How can a small helical protein grip a surface that mixes exposed hydrocarbon with charges of both signs? Nonpolar side chains need cover, while charged ones need partners that repay the loss of water. That is the problem posed by the DUF6538 domain-containing protein of Mesorhizobium amorphae, here facing a 73-residue minibinder with two main helices.

Target sequence: MKYVHFQRGRYVVRVTVPLELRGIIGKRELVAPLDADKRSAQRAALCIINGFLATIDDAHAKFAATRPTITSAAKAHYQQRSDLCRMV

Starting binder: NKKKSLSADDLEEMLDLISILQQLQRQTTRSYIRAAIAAGGSPEARAEVRESIARARKHFKELKEDIIEDFLQ

Structure prediction before any mutation:
Amino acid sequence: MKYVHFQRGRYVVRVTVPLELRGIIGKRELVAPLDADKRSAQRAALCIINGFLATIDDAHAKFAATRPTITSAAKAHYQQRSDLCRMV
Amino acid sequence: NKKKSLSADDLEEMLDLISILQQLQRQTTRSYIRAAIAAGGSPEARAEVRESIARARKHFKELKEDIIEDFLQ
Repeated sequence: MKYVHFQRGRYVVRVTVPLELRGIIGKRELVAPLDADKRSAQRAALCIINGFLATIDDAHAKFAATRPTITSAAKAHYQQRSDLCRMV
Repeated sequence: NKKKSLSADDLEEMLDLISILQQLQRQTTRSYIRAAIAAGGSPEARAEVRESIARARKHFKELKEDIIEDFLQ
């Protein structure tokens, strides 16, 4: 499955953060551990991957200041308001 | 097992994963559209939402194919 890797006896989700968004997200990649059991890992991975991709799209919005966030991953930084790119 | 036999349990798990993925896709698309409406629906916001939906659709298609391939190897 894309973004899912097997490392050290367990599965992990790993999504690389685009270079221009690393300042906003504060990380080079989004990583979350999964279970060693493949079926359990696959079920959990679908939700985690969707959440990580939503986090990246939310950071795109903050970088471009063109749409509200669709996730709360960066919520604490900007409060998900229409004044996201307003004066600080 | 690796004998290419698809048990009833394997088929149910595959269908469950596909069902979860389709629900995530619907929710994601809905969220992008609502975000565009909240942003006032400018041409730039609409274009970005279209791109976000297209990226999400590609990701969901790839994940669906990976799920099916994992079970049908």

All structures and binding effects below are model predictions, and experiments might show something different. Changes are always in the binder, and each variant is made from, and compared with, the best design so far.

## Variant 1

What would you expect from E13I, E48L, F60M and L63M? Binder E13 and E48 form salt bridges with target R43 and R67, F60 grazes target N50, and L63 rests on target M1 and I49.

Predicted binding hardly changes, so the starting design stays. The pose shifts: I13 lies against target R39, L48 against I70, M60 against N50, and M63 against L46 and I49. New packing may offset the lost salt bridges.

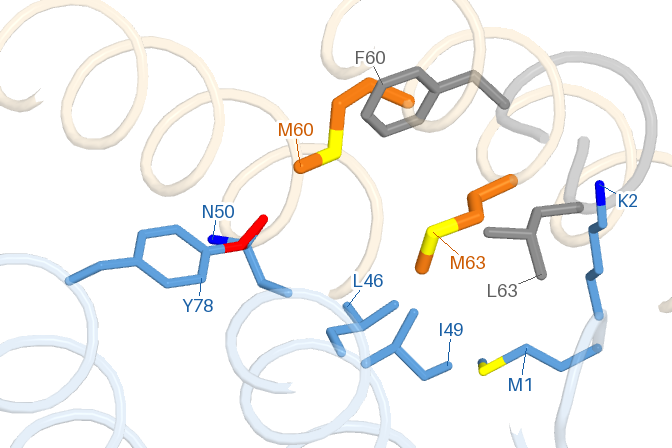
L63M and F60M near target M1, L46, I49 and N50, with old side chains gray, new ones orange and target residues blue. These views use one predicted model apiece and draw its polar contacts as dashes; only those that persist from model to model count as bonds in the text.

## Variant 2

Does the binder attach better after L24Y and R55Y? Its L24 sits against target L46, C47 and N50, while R55 pairs with target D57.

No, it is predicted to attach less well. No reliable bound arrangement emerges. Crowding at position 24 or the lost charge at 55 could be responsible.

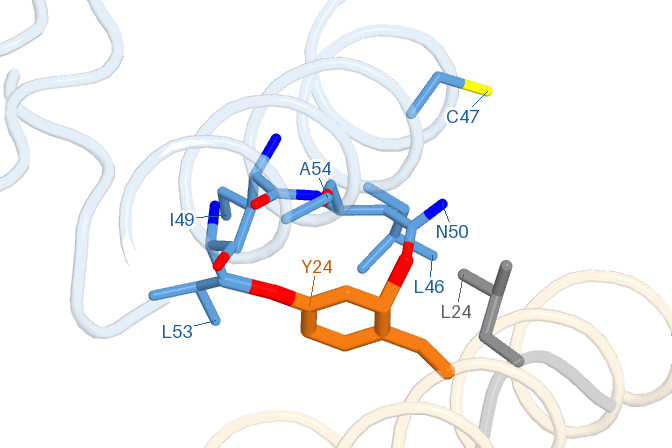
L24Y near target L46, C47 and N50.

## Variant 3

Should T28R and S31R leave binding intact or change it? Binder T28 hydrogen-bonds to target N50, and S31 has no lasting partner.

Predicted binding changes for the better, and both changes are carried forward. In a shifted pose, R28 keeps the N50 bond and adds a salt bridge to target D57. R31 lies along target Q80 and R81, bonding to the Q80 backbone, and binder Y32 gains target H77. Arginine's reach and charge plausibly suit the acidic D57.

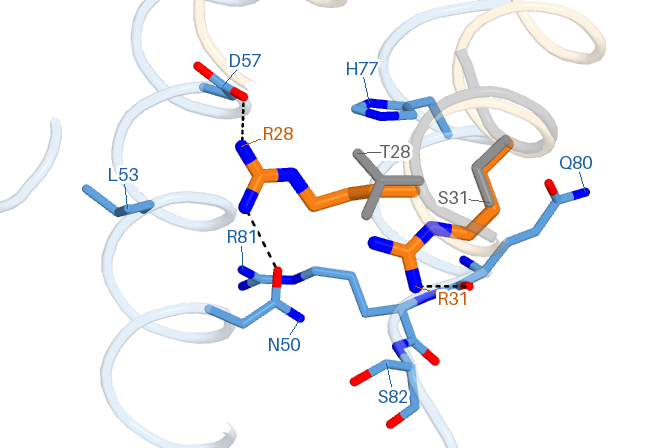
T28R and S31R near target N50, D57, Q80 and R81, with the old binder laid onto the new pose.

## Variant 4

Could Q23S and R31S tighten the hold? Binder Q23 only brushes target L84, while R31 engages target Q80 and R81.

No, the predicted hold stays similar, and neither change is kept. Neither serine finds a steady partner, suggesting that R31's contacts contribute little in this pose.

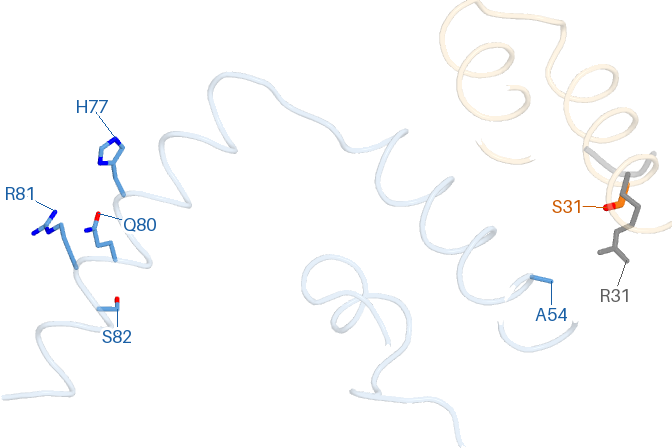
R31S near target H77, Q80 and R81.

## Variant 5

Do E62Y and D70F impair binding? Binder E62 pairs with target K2, and D70 hydrogen-bonds to target Q42.

Yes, predicted binding suffers. Y62 scarcely reaches K2, while F70 leans on target K38 and Q42. Aromatic rings seem a poor exchange for carboxylates along this polar edge, though either change could carry the cost.

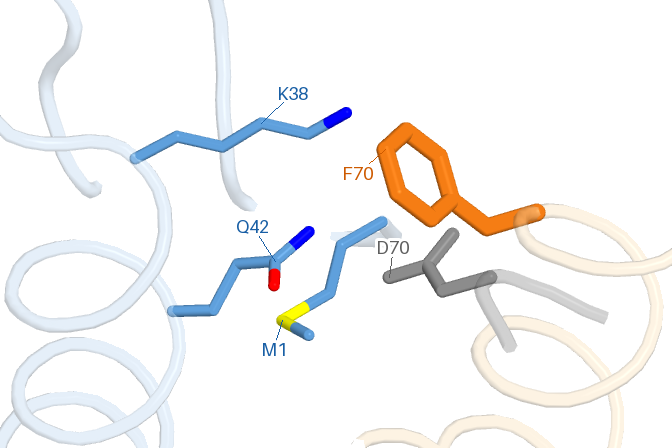
D70F near target M1, K38 and Q42.

## Variant 6

What might Q23E, A39L, E48F and E62P do to binding? Binder Q23 skims target L84, A39 touches target A73, E48 grazes target H60 and A61, and E62 pairs with target K2.

They are predicted to weaken it greatly, leaving no dependable pose. Proline is a suspect, since it removes a charge and disrupts backbone hydrogen bonding within the second helix, but its effect is not isolated.

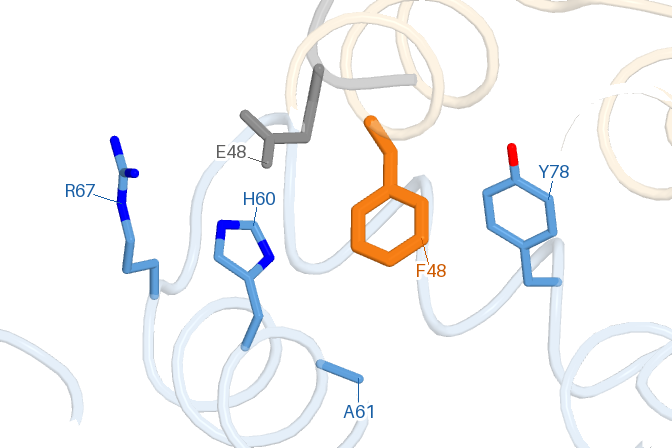
E48F near target H60, A61 and R67.

## Variant 7

Does R28T make the binder attach better? Its R28 hydrogen-bonds to target N50 and forms a salt bridge with target D57.

No, the computed attachment is weaker. T28 keeps the N50 bond but loses the bridge, and binder Y32 leaves target H77. This single change shows that R28 matters here, probably by supplying a positive partner for D57.

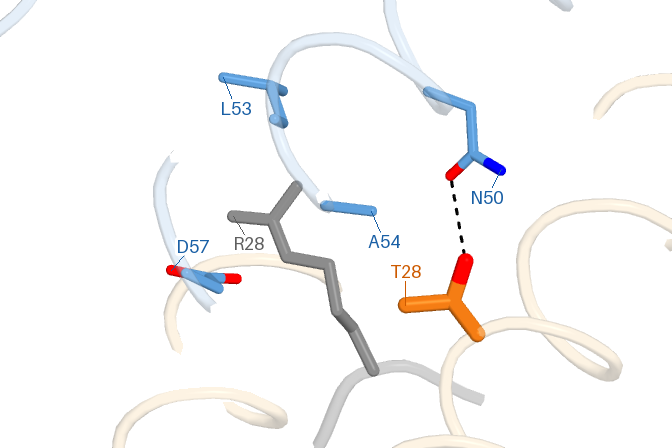
R28T near target N50, L53 and D57.

## Variant 8

Will binding be the same after E13L, L17Q, D70E and F71N? Binder E13 pairs with target R43, and L17 nestles against target Q42, R43 and L46. Binder D70 bonds to Q42, which F71 just brushes.

It is predicted to change for the worse. L13 rests on target R39, Q17 retains only L46, E70 turns to target M1, and N71 has no stable contact. Losing both a salt bridge and leucine packing around R43 may explain the decline.

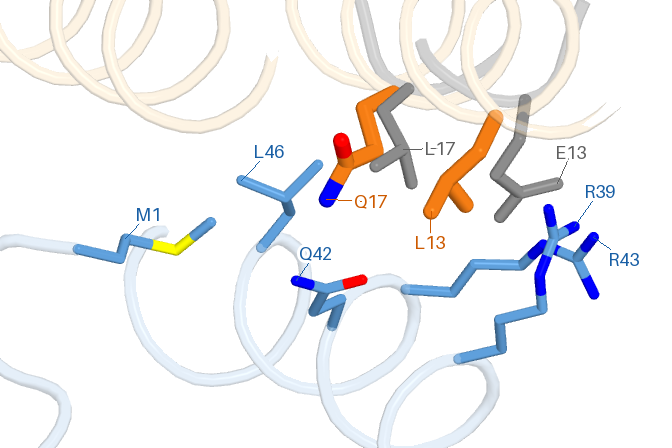
L17Q and E13L near target R39, Q42, R43 and L46.

## Variant 9

Could D16Y, Y32G, R55H and D70M give a firmer grip? Binder D16 grazes target R43, Y32 bonds to target D57 and touches H77, R55 pairs with D57 and touches target H60, and D70 bonds to target Q42.

No, the predicted grip is far looser, with no trustworthy pose. Several polar partners go at once and glycine may destabilize the first helix, so the cause stays uncertain.

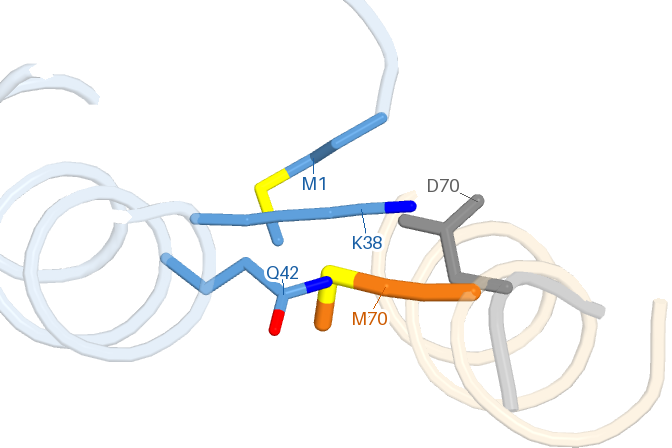
D70M near target M1, K38 and Q42, with the variant laid onto the earlier design's pose.

## Variant 10

Do L24H, A35T, A45M and F71H harm binding? Binder L24 contacts target L46, N50 and L84, A35 touches target H77, A45 has no steady partner, and F71 skims target Q42.

Yes, modelled binding is poorer. The pose shifts and H71 bonds to target R39, but H24, T35 and M45 make no lasting contact. Binder L17 and I20 also lose packing. As with tyrosine, a polar ring at 24 may fit poorly beside target L46, although neither is tested alone.

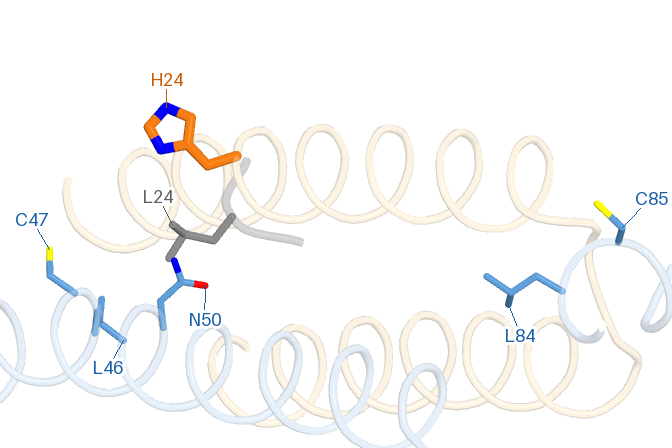
L24H near target L46, C47, N50 and L84.

## Variant 11

What would you expect of R28N and Y32R? Binder R28 bonds to target N50 and pairs with D57, while Y32 bonds to D57 and lies against target H77.

Probably little: predicted binding is about level, and the pair is not adopted. N28 keeps the N50 bond and R32 takes over the D57 salt bridge. The positive charge can apparently come from either of two neighboring helical turns.

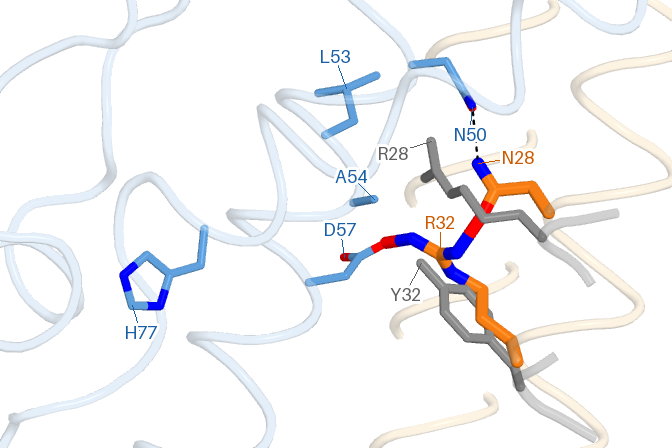
Y32R and R28N near target N50, D57 and H77.

## Variant 12

Is attachment better with R31Q? Binder R31 lies along target Q80 and R81 and bonds to the Q80 backbone.

No, it is predicted to be much as before, so arginine stays. Q31 has no steady partner, and binder contacts with target H77 and L84 lapse. This end of the target seems to offer little.

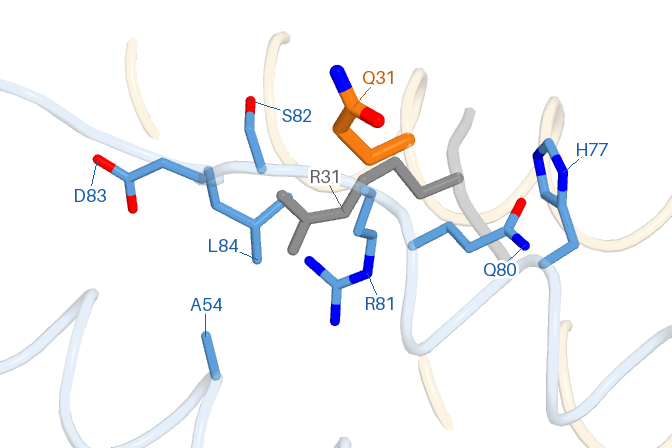
R31Q near target H77, Q80, R81 and L84.

## Variant 13

Should Y32I preserve binding or alter it? Binder Y32 hydrogen-bonds to target D57 and rests against both D57 and H77.

Predicted binding improves greatly, and this becomes the best design so far. I32 simply packs against D57. Binder R31 now touches target A54 and pairs with D58, and L24 trades target L84 for C47. These gains come despite losing the hydrogen bond from binder R28 to N50 and the bridge from binder R55 to D57. A compact, branched side chain probably lets the first helix settle better along the target.

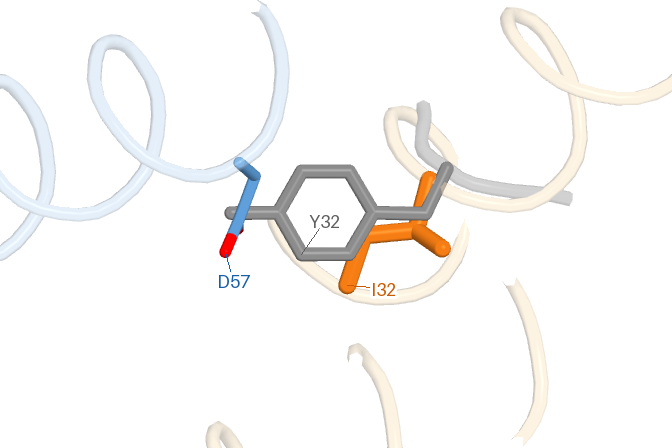
Y32I beside target D57, with the old binder laid onto the new pose.

## Variant 14

Could S52N strengthen the hold? Binder S52 has no consistent contact with the target.

No, the computed hold is similar, and serine remains. N52 touches target D57 and bonds to its backbone, while binder R31 and E62 lose some packing. The gains and losses may cancel.

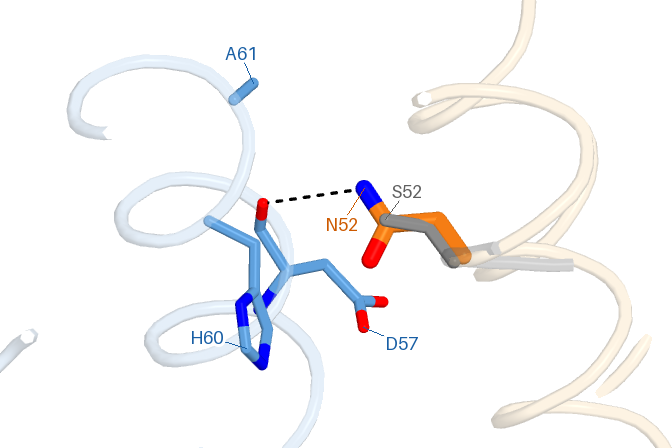
S52N near target D57, H60 and A61.

## Variant 15

Is binding impaired by E44P, E51W, E62D and D70E? Binder E44 and E51 lack steady partners, E62 lies against and pairs with target K2, and D70 bonds to target Q42.

Yes, it is predicted to weaken. P44 stays unengaged, W51 meets target H60, and D62 and E70 pair with target K2 and K38. However, binder I32 loses target D57 and R55 loses H60. The bulky tryptophan may disturb that fit, though the others could contribute.

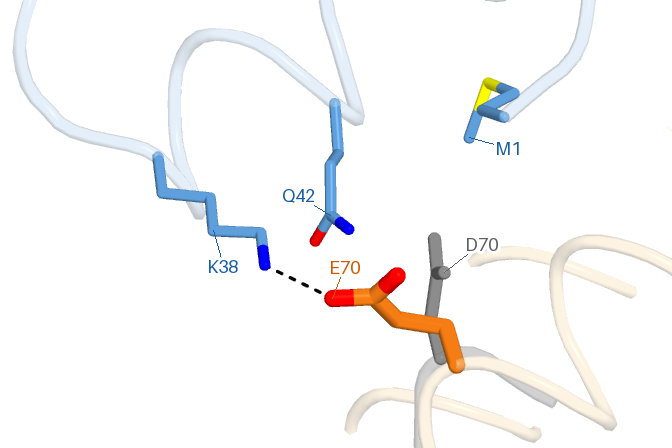
D70E near target M1, K38 and Q42.

## Variant 16

How might D10E, R31Q, E48D and L63Y affect binding? Binder D10 pairs with target R39, R31 engages target A54 and D58, E48 rests on target H60 and A64, and L63 on target M1 and I49.

The prediction is far weaker binding. E10 and D48 have no stable partners, Q31 moves to target Q80, and Y63 adds target L46. The pose shifts, and binder L24, R28 and I32 each lose packing. Tyrosine's bulk may displace the helices, and R31 may matter more now that it pairs with D58.

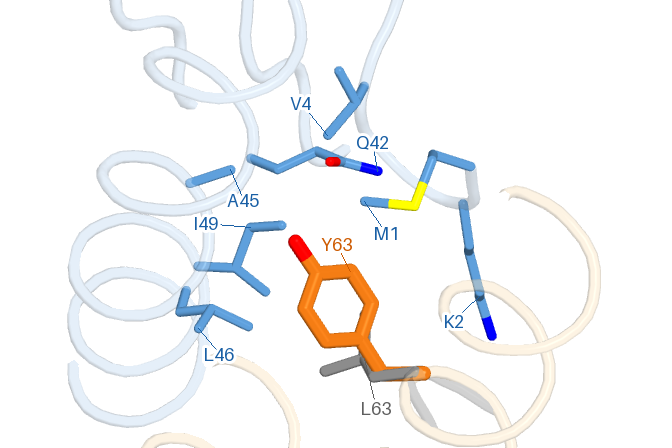
L63Y near target M1, L46 and I49, with the old binder laid onto the new pose.

## Variant 17

Does the binder attach better with A35T, A39L, E51R and S52N? None of the four original residues now contacts the target steadily.

Yes, predicted attachment improves, and all four changes are carried forward. T35 hydrogen-bonds to target D58, L39 covers target A61, K62 and A65, and N52 bonds to the backbone of target D57. R51 has no steady partner. Since S52N alone made little difference, extending the first helix's contact is a plausible explanation, though no single change can be credited. A35T and A39L appeared in weaker variants earlier, but with other companions and before Y32I.

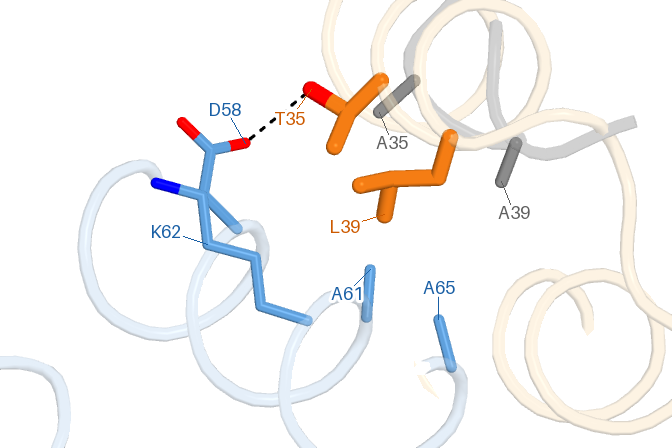
A39L and A35T near target D58, A61, K62 and A65.

## Variant 18

Will I32V and E62K leave binding intact? Binder I32 lies against target D57, and E62 pairs with target K2.

Predicted binding is essentially intact, and neither change is kept. V32 still meets D57, while K62 touches K2 without a salt bridge. Valine seems an adequate branched substitute, and the K2 bridge appears dispensable here.

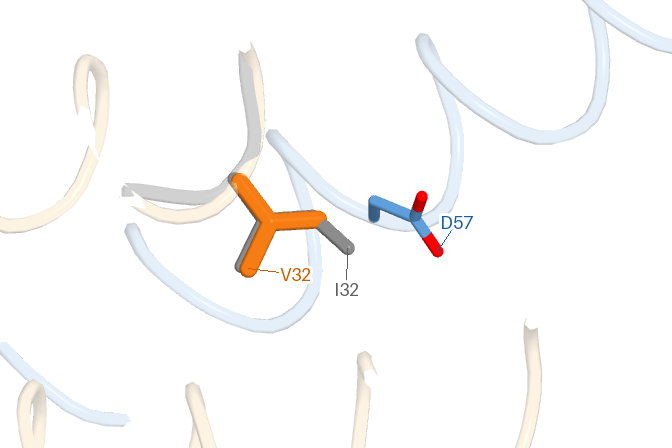
I32V beside target D57.

## Variant 19

Could S42K give a tighter hold? Binder S42 sits in the loop between the helices, without a steady target contact.

No, the modelled hold is about the same, and serine stays. K42 merely grazes target A65, probably leaving its charge in water.

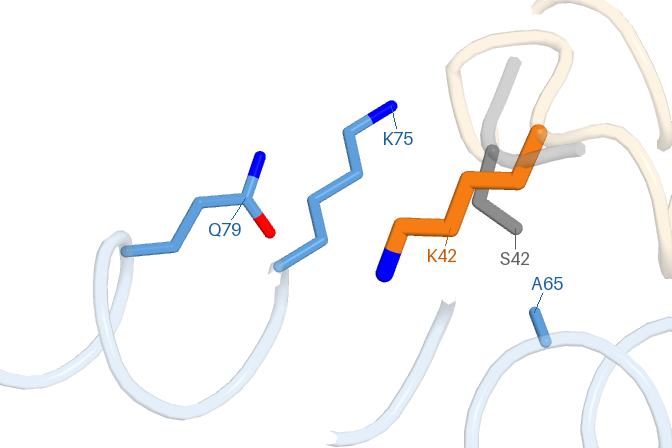
S42K near target A65, K75 and Q79.

## What this target wants

The best design overall is variant 17, carrying T28R, S31R, Y32I, A35T, A39L, E51R and S52N. It is predicted to bind far better than the start, with a confidently modelled interface.

Final binder: NKKKSLSADDLEEMLDLISILQQLQRQRTRRIIRTAIALGGSPEARAEVRRNIARARKHFKELKEDIIEDFLQ

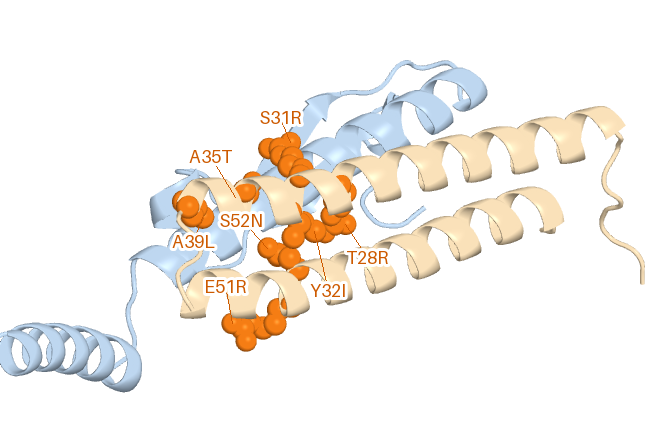
The final complex, with the target pale blue, the binder pale orange and side chains that differ from the start as orange spheres.

The predictions favor an aliphatic core, with binder L17, I20, L24, L63 and I67 covering the target surface around L46 and I49. Acidic binder residues border it: E13 and D16 face target R43, while D66 and D70 bond to the target's K2 backbone and Q42.

At target D57 and D58, they favor positive charge from binder R28 and R31 beside a compact, branched residue at 32. The evidence is clearest for R28 and I32. Further along, a hydrogen-bonding threonine at 35 and a leucine at 39 are favored as part of a group.

The predictions argue against rings at binder positions 24 and 63, a polar residue at 17, proline or glycine within the helices, and replacing both acids at 62 and 70 with aromatics, although these warnings all come from combined changes. Reaching for target Q80 and R81 earns little, and an added contact seems worthwhile only when the surrounding fit survives.